The target is ribosomal silencing factor RsfS from Anaplasma marginale.

Target sequence: MFGGFSVPGYTELKDSVVAVLDEHSASDIVVLDVAGRCQLTEHMIIASGNSSTHVKSLVEHIKKKVSKSGKVLVEGLRDGNWVVISMEGVIVHIFRPEVRSYYRLEELWSHSSRESAQCAGA

Starting minibinder: MSEEIERRLERKHRRFLREKLLWLHLALLGLYPIEQKNPSAAARVAEFRKDLKKMRRSNNSEESFAIFKKSVERFSDEELEVLLDYLEGPQ

A model of the two together, with the target as the first chain:
Amino acid sequence: MFGGFSVPGYTELKDSVVAVLDEHSASDIVVLDVAGRCQLTEHMIIASGNSSTHVKSLVEHIKKKVSKSGKVLVEGLRDGNWVVISMEGVIVHIFRPEVRSYYRLEELWSHSSRESAQCAGA
Amino acid sequence: MSEEIERRLERKHRRFLREKLLWLHLALLGLYPIEQKNPSAAARVAEFRKDLKKMRRSNNSEESFAIFKKSVERFSDEELEVLLDYLEGPQ
């Protein structure tokens, strides 16, 4: 029998990361609930740092905050242009703004308002 | 899959092993235009997404790369060019 829903700690983990990003001046923070729509995670957080140094700093603060929450994997830190931080149920993307604009990652899932409005109909 | 496309993919093998998560997100980005351009591709894209989940869950990056290489055989060379452009990034 299912316990009723997904692991409760993922929402708290997501909220902790958003708080760190906000505290350390990340810009354009977007939080997406992608469970069932993305095969890679349940929560996706996307934010910008204004320089490679700022991006790397944001990553270090997040790692410190979530270090007790299980395995944390970081990729892309070397360049500081697009860093991916993966933890259980949560993936965080920290971009330089120009790199974010090129890839437009959040657009993969950002259309739910259109689906709930006229084009969704259902 | 053409030999040229296969060689492009193999040149990225080491990057895939180091940056699997980034690579999987780039793959998701590259699938979106394929799916939008060709509605008949939807079933093939859905199967590929199941494979992305397998790759994400695996703790063996060589296994993940093998799955990825097999999975892209579903797509035409034209579709794979789109995907490879995302995987290679801006020039």

Every structure and outcome here is a computed prediction, and none has been tested at the bench.

Does Arg18Glu, in the binder's first helix, raise predicted binding? It does. Arg18 only grazes the target's Glu75, while Glu18 grazes both Glu75 and Arg78, and the binder's Leu21 gains contact with target Val84. A negative charge may suit the neighborhood of Arg78, though such faint contacts make a thin explanation. Glu18 enters the working design.

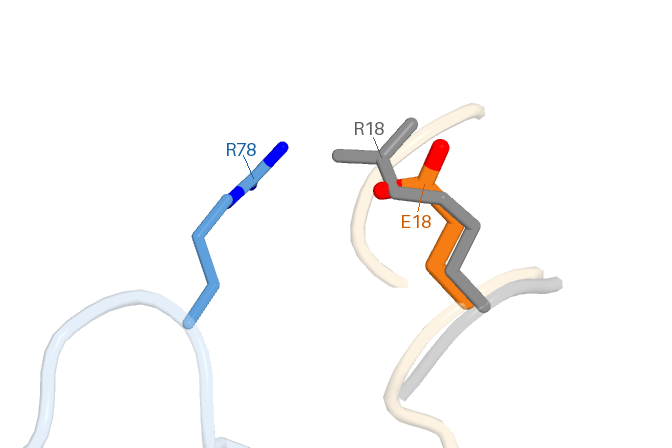
Arg18Glu near target Arg78, with the old side chain in gray, the new one in orange and target residues in blue. Here and below, any dashes link polar atoms that lie close in one sampled model; the text goes by what most predictions agree on, which may be fewer bonds.

What do Leu26Ala and Pro33Arg, both in the second helix, do to predicted affinity? They raise it. Leu26 lies against the target's Trp82 and Tyr103, and alanine keeps only Trp82. Pro33 has no lasting contact, whereas Arg33 forms a salt bridge with target Glu107, despite the like charge of Arg104 nearby.

Elsewhere, the binder's Asp85 and Tyr86 gain backbone hydrogen bonds to target Tyr102 and Tyr103, while its Leu24, His25 and Arg49 lose their respective contacts with Leu40, Leu105 and Gln39. The changes arrive together, so neither can claim the credit alone. Both are kept.

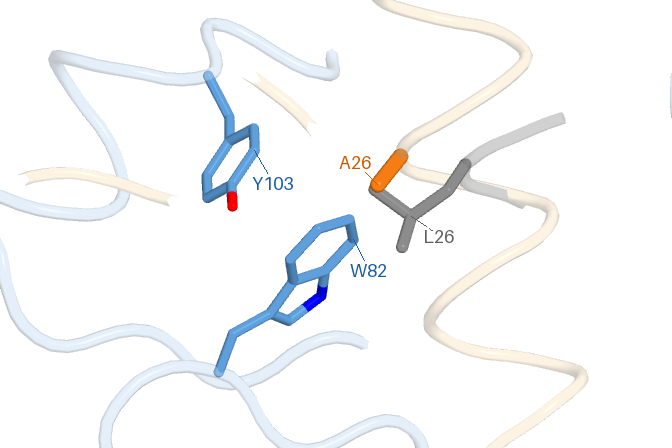
Leu26Ala with target Trp82 and Tyr103.

Does Arg33Leu give better modelled affinity than the working design has? No, poorer. Leucine escapes the like charge of target Arg104, but it loses the salt bridge to Glu107 and finds no stable contact of its own. New contacts between binder Tyr86 and target Tyr102 do not make up for it. The salt bridge appears to be worth its awkward neighbor, and Arg33 stays.

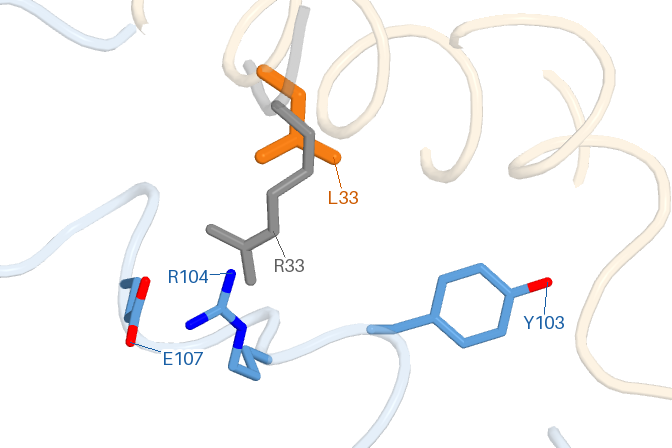
Arg33Leu with target Tyr103, Arg104 and Glu107.

Does Glu19Asn, in the loop before the second helix, raise predicted binding? No, binding is flat. Glu19 rests against target Glu75 and hydrogen-bonds to the backbone of Gly76, while asparagine only brushes the two. Those contacts seem to contribute little, and the working design keeps Glu19.

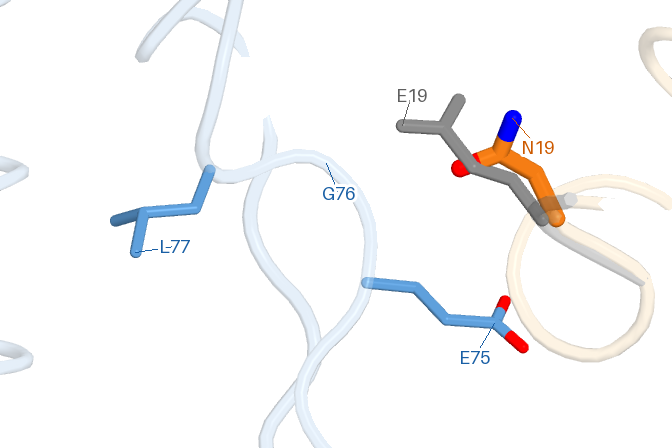
Glu19Asn with target Glu75, Gly76 and Leu77.

What does Glu19Asp do to expected affinity? It leaves it about where it was. The shorter acid preserves both the contact with target Glu75 and the hydrogen bond to Gly76. Its negative charge sits close to that of Glu75, with no evident net cost. The change is not adopted.

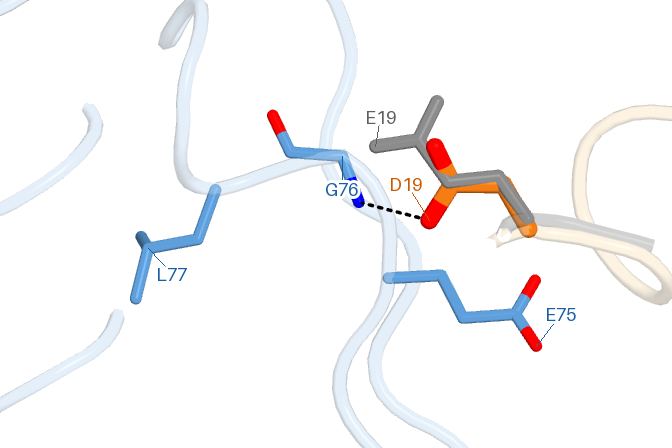
Glu19Asp with target Glu75, Gly76 and Leu77.

Does Pro90Ala, in the binder's C-terminal tail, improve on the working design's predicted affinity? No, it is far poorer. Pro90 nestles against the target's Tyr102 and Tyr103. Alanine makes no lasting contact, and the binder takes a different pose. Proline rings sit well on aromatic faces and also stiffen the backbone, so either property could be helping to anchor this end. Pro90 stays.

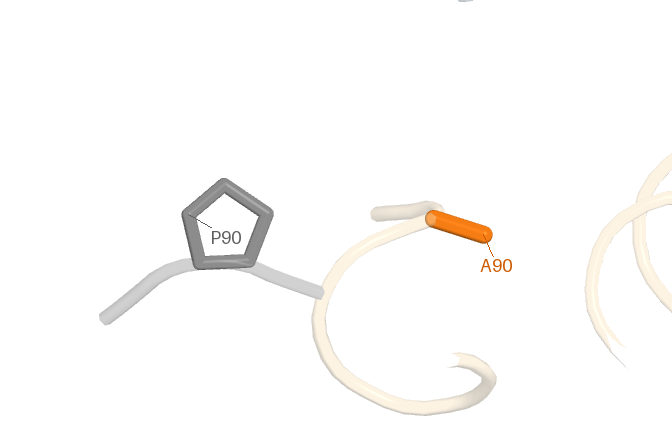
Pro90Ala, with the old binder laid onto the new pose and no target residue close enough to draw.

Does Leu28Lys, in the second helix, strengthen modelled binding? No, it holds level. Leu28 skims target Leu108 and Cys119, while lysine settles against Leu108, presumably using the hydrocarbon part of its side chain. This looks like an edge position with room for a charge, and the working design is unchanged.

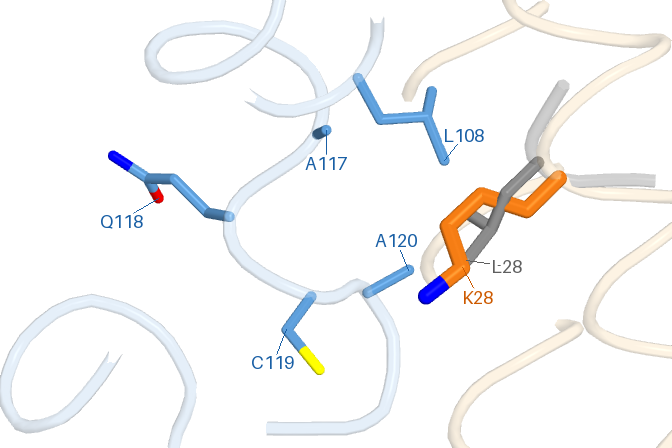
Leu28Lys with target Leu108 and the stretch from Ala117 to Ala120.

What does Glu19Tyr do to predicted affinity? It lowers it. Tyrosine lies against target Glu75 and Gly76 without the hydrogen bond to Gly76, and binder Leu28 gains contact with target Leu108. The missing bond is an unlikely explanation, since asparagine lost it at no cost. A bulky ring may simply fit this loop poorly. Glu19 remains.

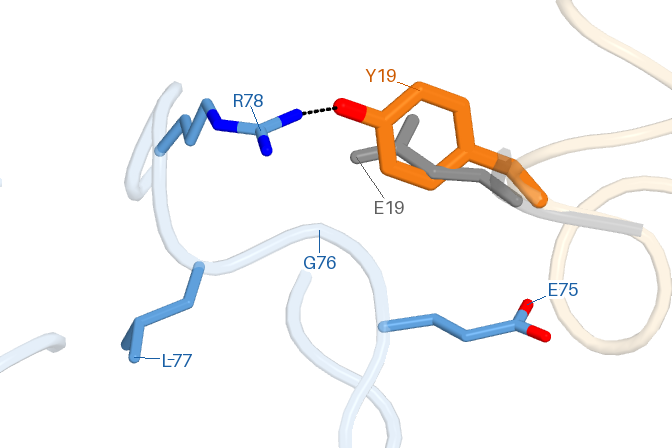
Glu19Tyr with target Glu75, Gly76, Leu77 and Arg78.

Does Tyr86Arg, in the fifth helix, give better computed affinity than the working design? No, poorer. Tyr86 lies against target Tyr103 and makes a backbone hydrogen bond to it. With arginine the binder shifts to another pose, where the new side chain forms a salt bridge with target Glu75. That pairing apparently cannot replace the original aromatic fit, so Tyr86 is retained.

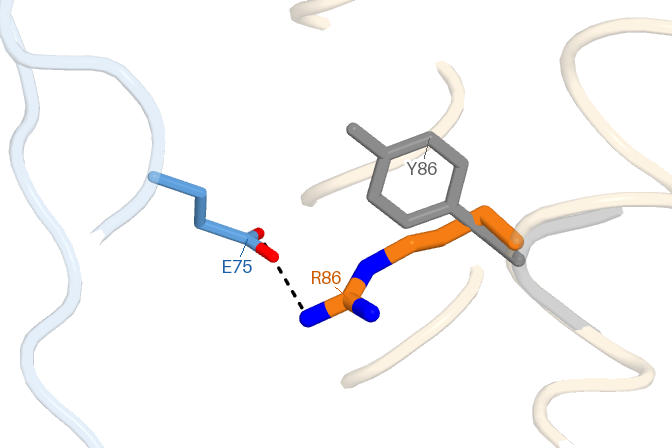
Tyr86Arg with target Glu75, the old binder laid onto the new pose.

Does Leu29Ile, in the second helix, raise predicted binding? It does. Both side chains sit in the hydrophobic patch formed by target Tyr103, Leu105 and Leu108, and the one new contact is between binder Tyr86 and target Tyr102. Isoleucine branches closer to the backbone and may fit the patch more snugly, though the contacts alone do not show why it does better. Ile29 joins the working design.

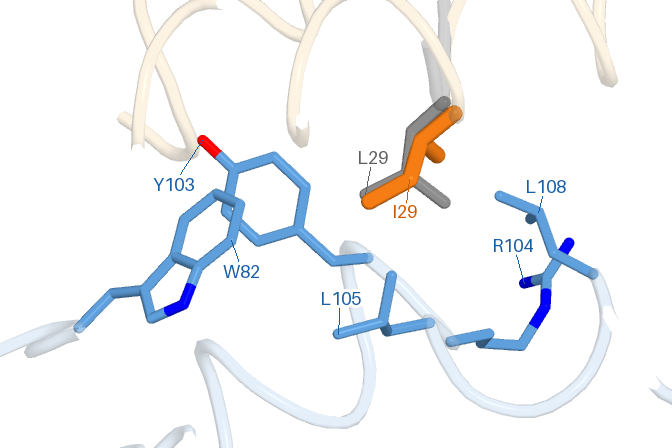
Leu29Ile with target Trp82, Tyr103, Arg104, Leu105 and Leu108.

What does Glu19Asn do to modelled affinity now that Ile29 is in place? It leaves it essentially unchanged. This time asparagine keeps the hydrogen bond to the backbone of target Gly76 and gives up the contact with Glu75. The negative charge at position 19 again looks dispensable, but with nothing gained, Glu19 stays.

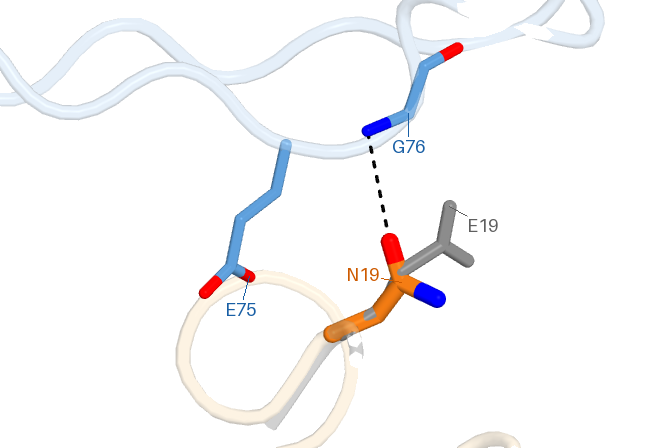
Glu19Asn with target Glu75 and Gly76.

Does Arg15Gln, in the first helix, give better predicted affinity than the working design? No, about equal. Neither side chain holds a contact with the target, which probably explains why removing the charge matters so little. Arg15 is left in place.

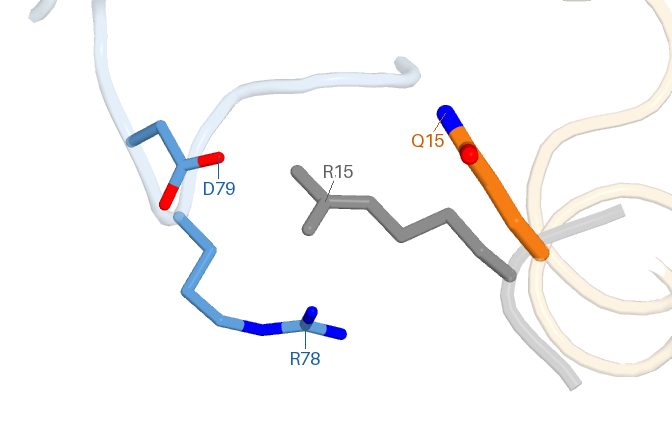
Arg15Gln near target Arg78 and Asp79.

Does Glu19Thr increase expected binding? No, it stays flat. Threonine keeps the contact with target Glu75 and drops the hydrogen bond to Gly76. Asparagine, aspartate and threonine have all matched glutamate, suggesting that this loop accepts modest polar side chains with or without that bond. The change is set aside.

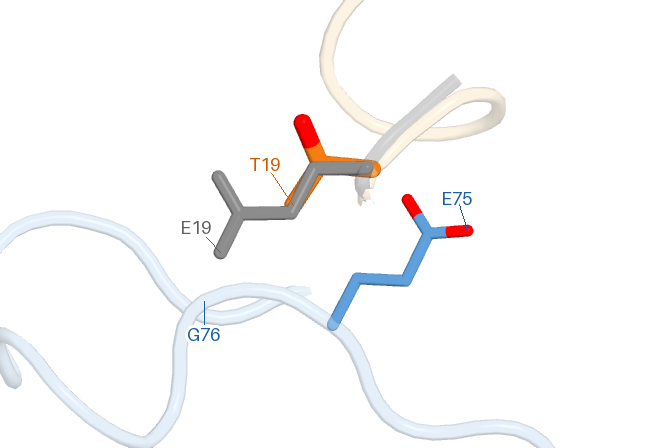
Glu19Thr with target Glu75 and Gly76.

What does Lys20Trp, at the start of the second helix, do to predicted affinity? It makes little difference. The backbone hydrogen bond to target Glu75 survives, and the ring reaches target Leu40 and Ala122. Binder Leu21 gains contact with Glu75, but binder Arg56 loses Leu40, so the gains and losses may cancel. Lys20 stays.

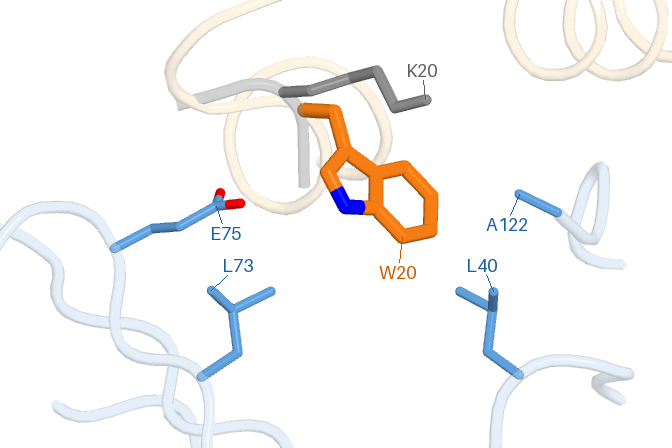
Lys20Trp with target Leu40, Leu73, Glu75 and Ala122.

Does Leu22Ser, in the same helix, give better modelled affinity than the working design? No, poorer. Leu22 tucks against target Glu75, Trp82 and Val84, while serine keeps only the backbone hydrogen bond to Glu75. Binder Glu19 also loses its hold on Glu75 and Gly76, although Leu21 picks up contact with Glu75. A small polar side chain probably leaves the hydrophobic surface of these target strands poorly covered. Leu22 is retained.

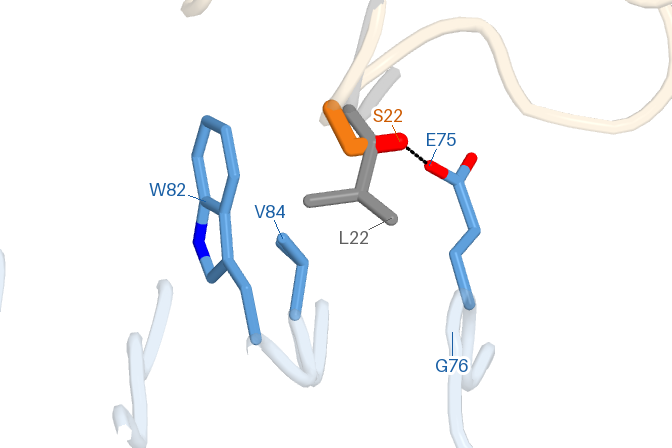
Leu22Ser with target Glu75, Gly76, Trp82 and Val84.

Does Tyr86Phe raise predicted binding? No, it is about the same. Like tyrosine, phenylalanine lies against target Tyr102 and Tyr103 and keeps the backbone hydrogen bond to Tyr103. The ring therefore seems to be the useful part, with the hydroxyl optional. The working design keeps Tyr86.

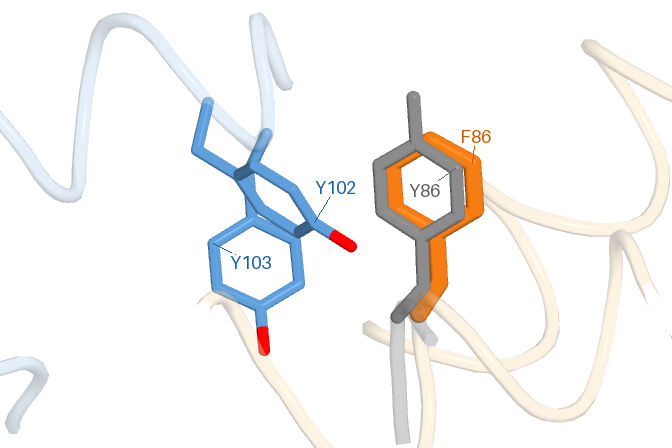
Tyr86Phe with target Tyr102 and Tyr103.

What does Tyr86Lys do to computed affinity? It lowers it sharply. The contacts with target Tyr102 and Tyr103 disappear, and the binder adopts a different pose, with lysine lying against target Glu75 in a salt bridge. Arginine made the same bridge and also lost ground, which suggests that an aromatic ring here helps hold the binder in place. The change is dropped.

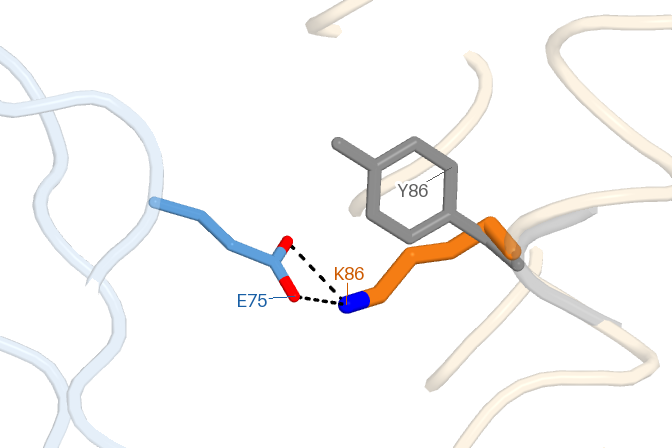
Tyr86Lys with target Glu75, the old binder laid onto the new pose.

The best design overall is the one from the Leu29Ile round, carrying Arg18Glu, Leu26Ala, Leu29Ile and Pro33Arg. Its predicted binding is far better than that of the starting design, and its interface is modelled with confidence.

Final sequence: MSEEIERRLERKHRRFLEEKLLWLHAALIGLYRIEQKNPSAAARVAEFRKDLKKMRRSNNSEESFAIFKKSVERFSDEELEVLLDYLEGPQ

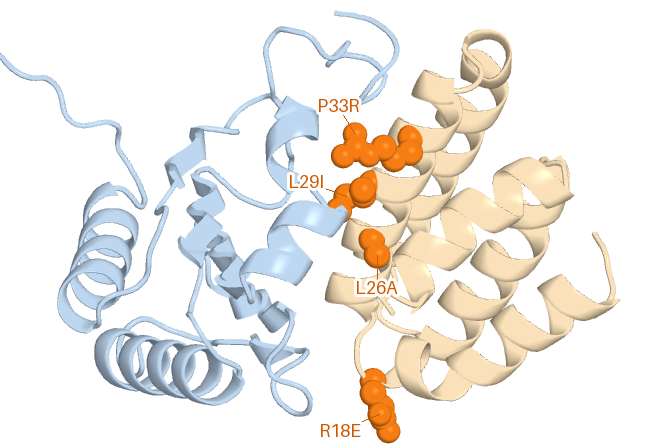
The final complex, with the target in pale blue, the binder in pale orange and the side chains that differ from the start as orange spheres.

For this target, the predictions favor a binder helix that lays hydrophobic side chains along the surface running from Trp82 and Val84 to Tyr103, Leu105 and Leu108. On the binder, that means leucine over serine at 22 and isoleucine over leucine at 29, with the backbone of residues 20 to 22 hydrogen-bonded to target Glu75. Arginine at 33 is preferred to leucine, probably for its salt bridge to target Glu107. Glu18 is also favored, while Ala26 is supported only in combination with Arg33.

The predictions also favor a second anchor on the target's Tyr102 and Tyr103, made of tyrosine or phenylalanine at binder position 86 and proline at 90. Positions 15, 20 and 28 tolerate the substitutions tried, and 19 accepts several polar residues. The changes to avoid are tyrosine at 19, serine at 22, leucine at 33, a positive charge at 86 and alanine at 90, with Tyr86Lys and Pro90Ala costing the most predicted affinity.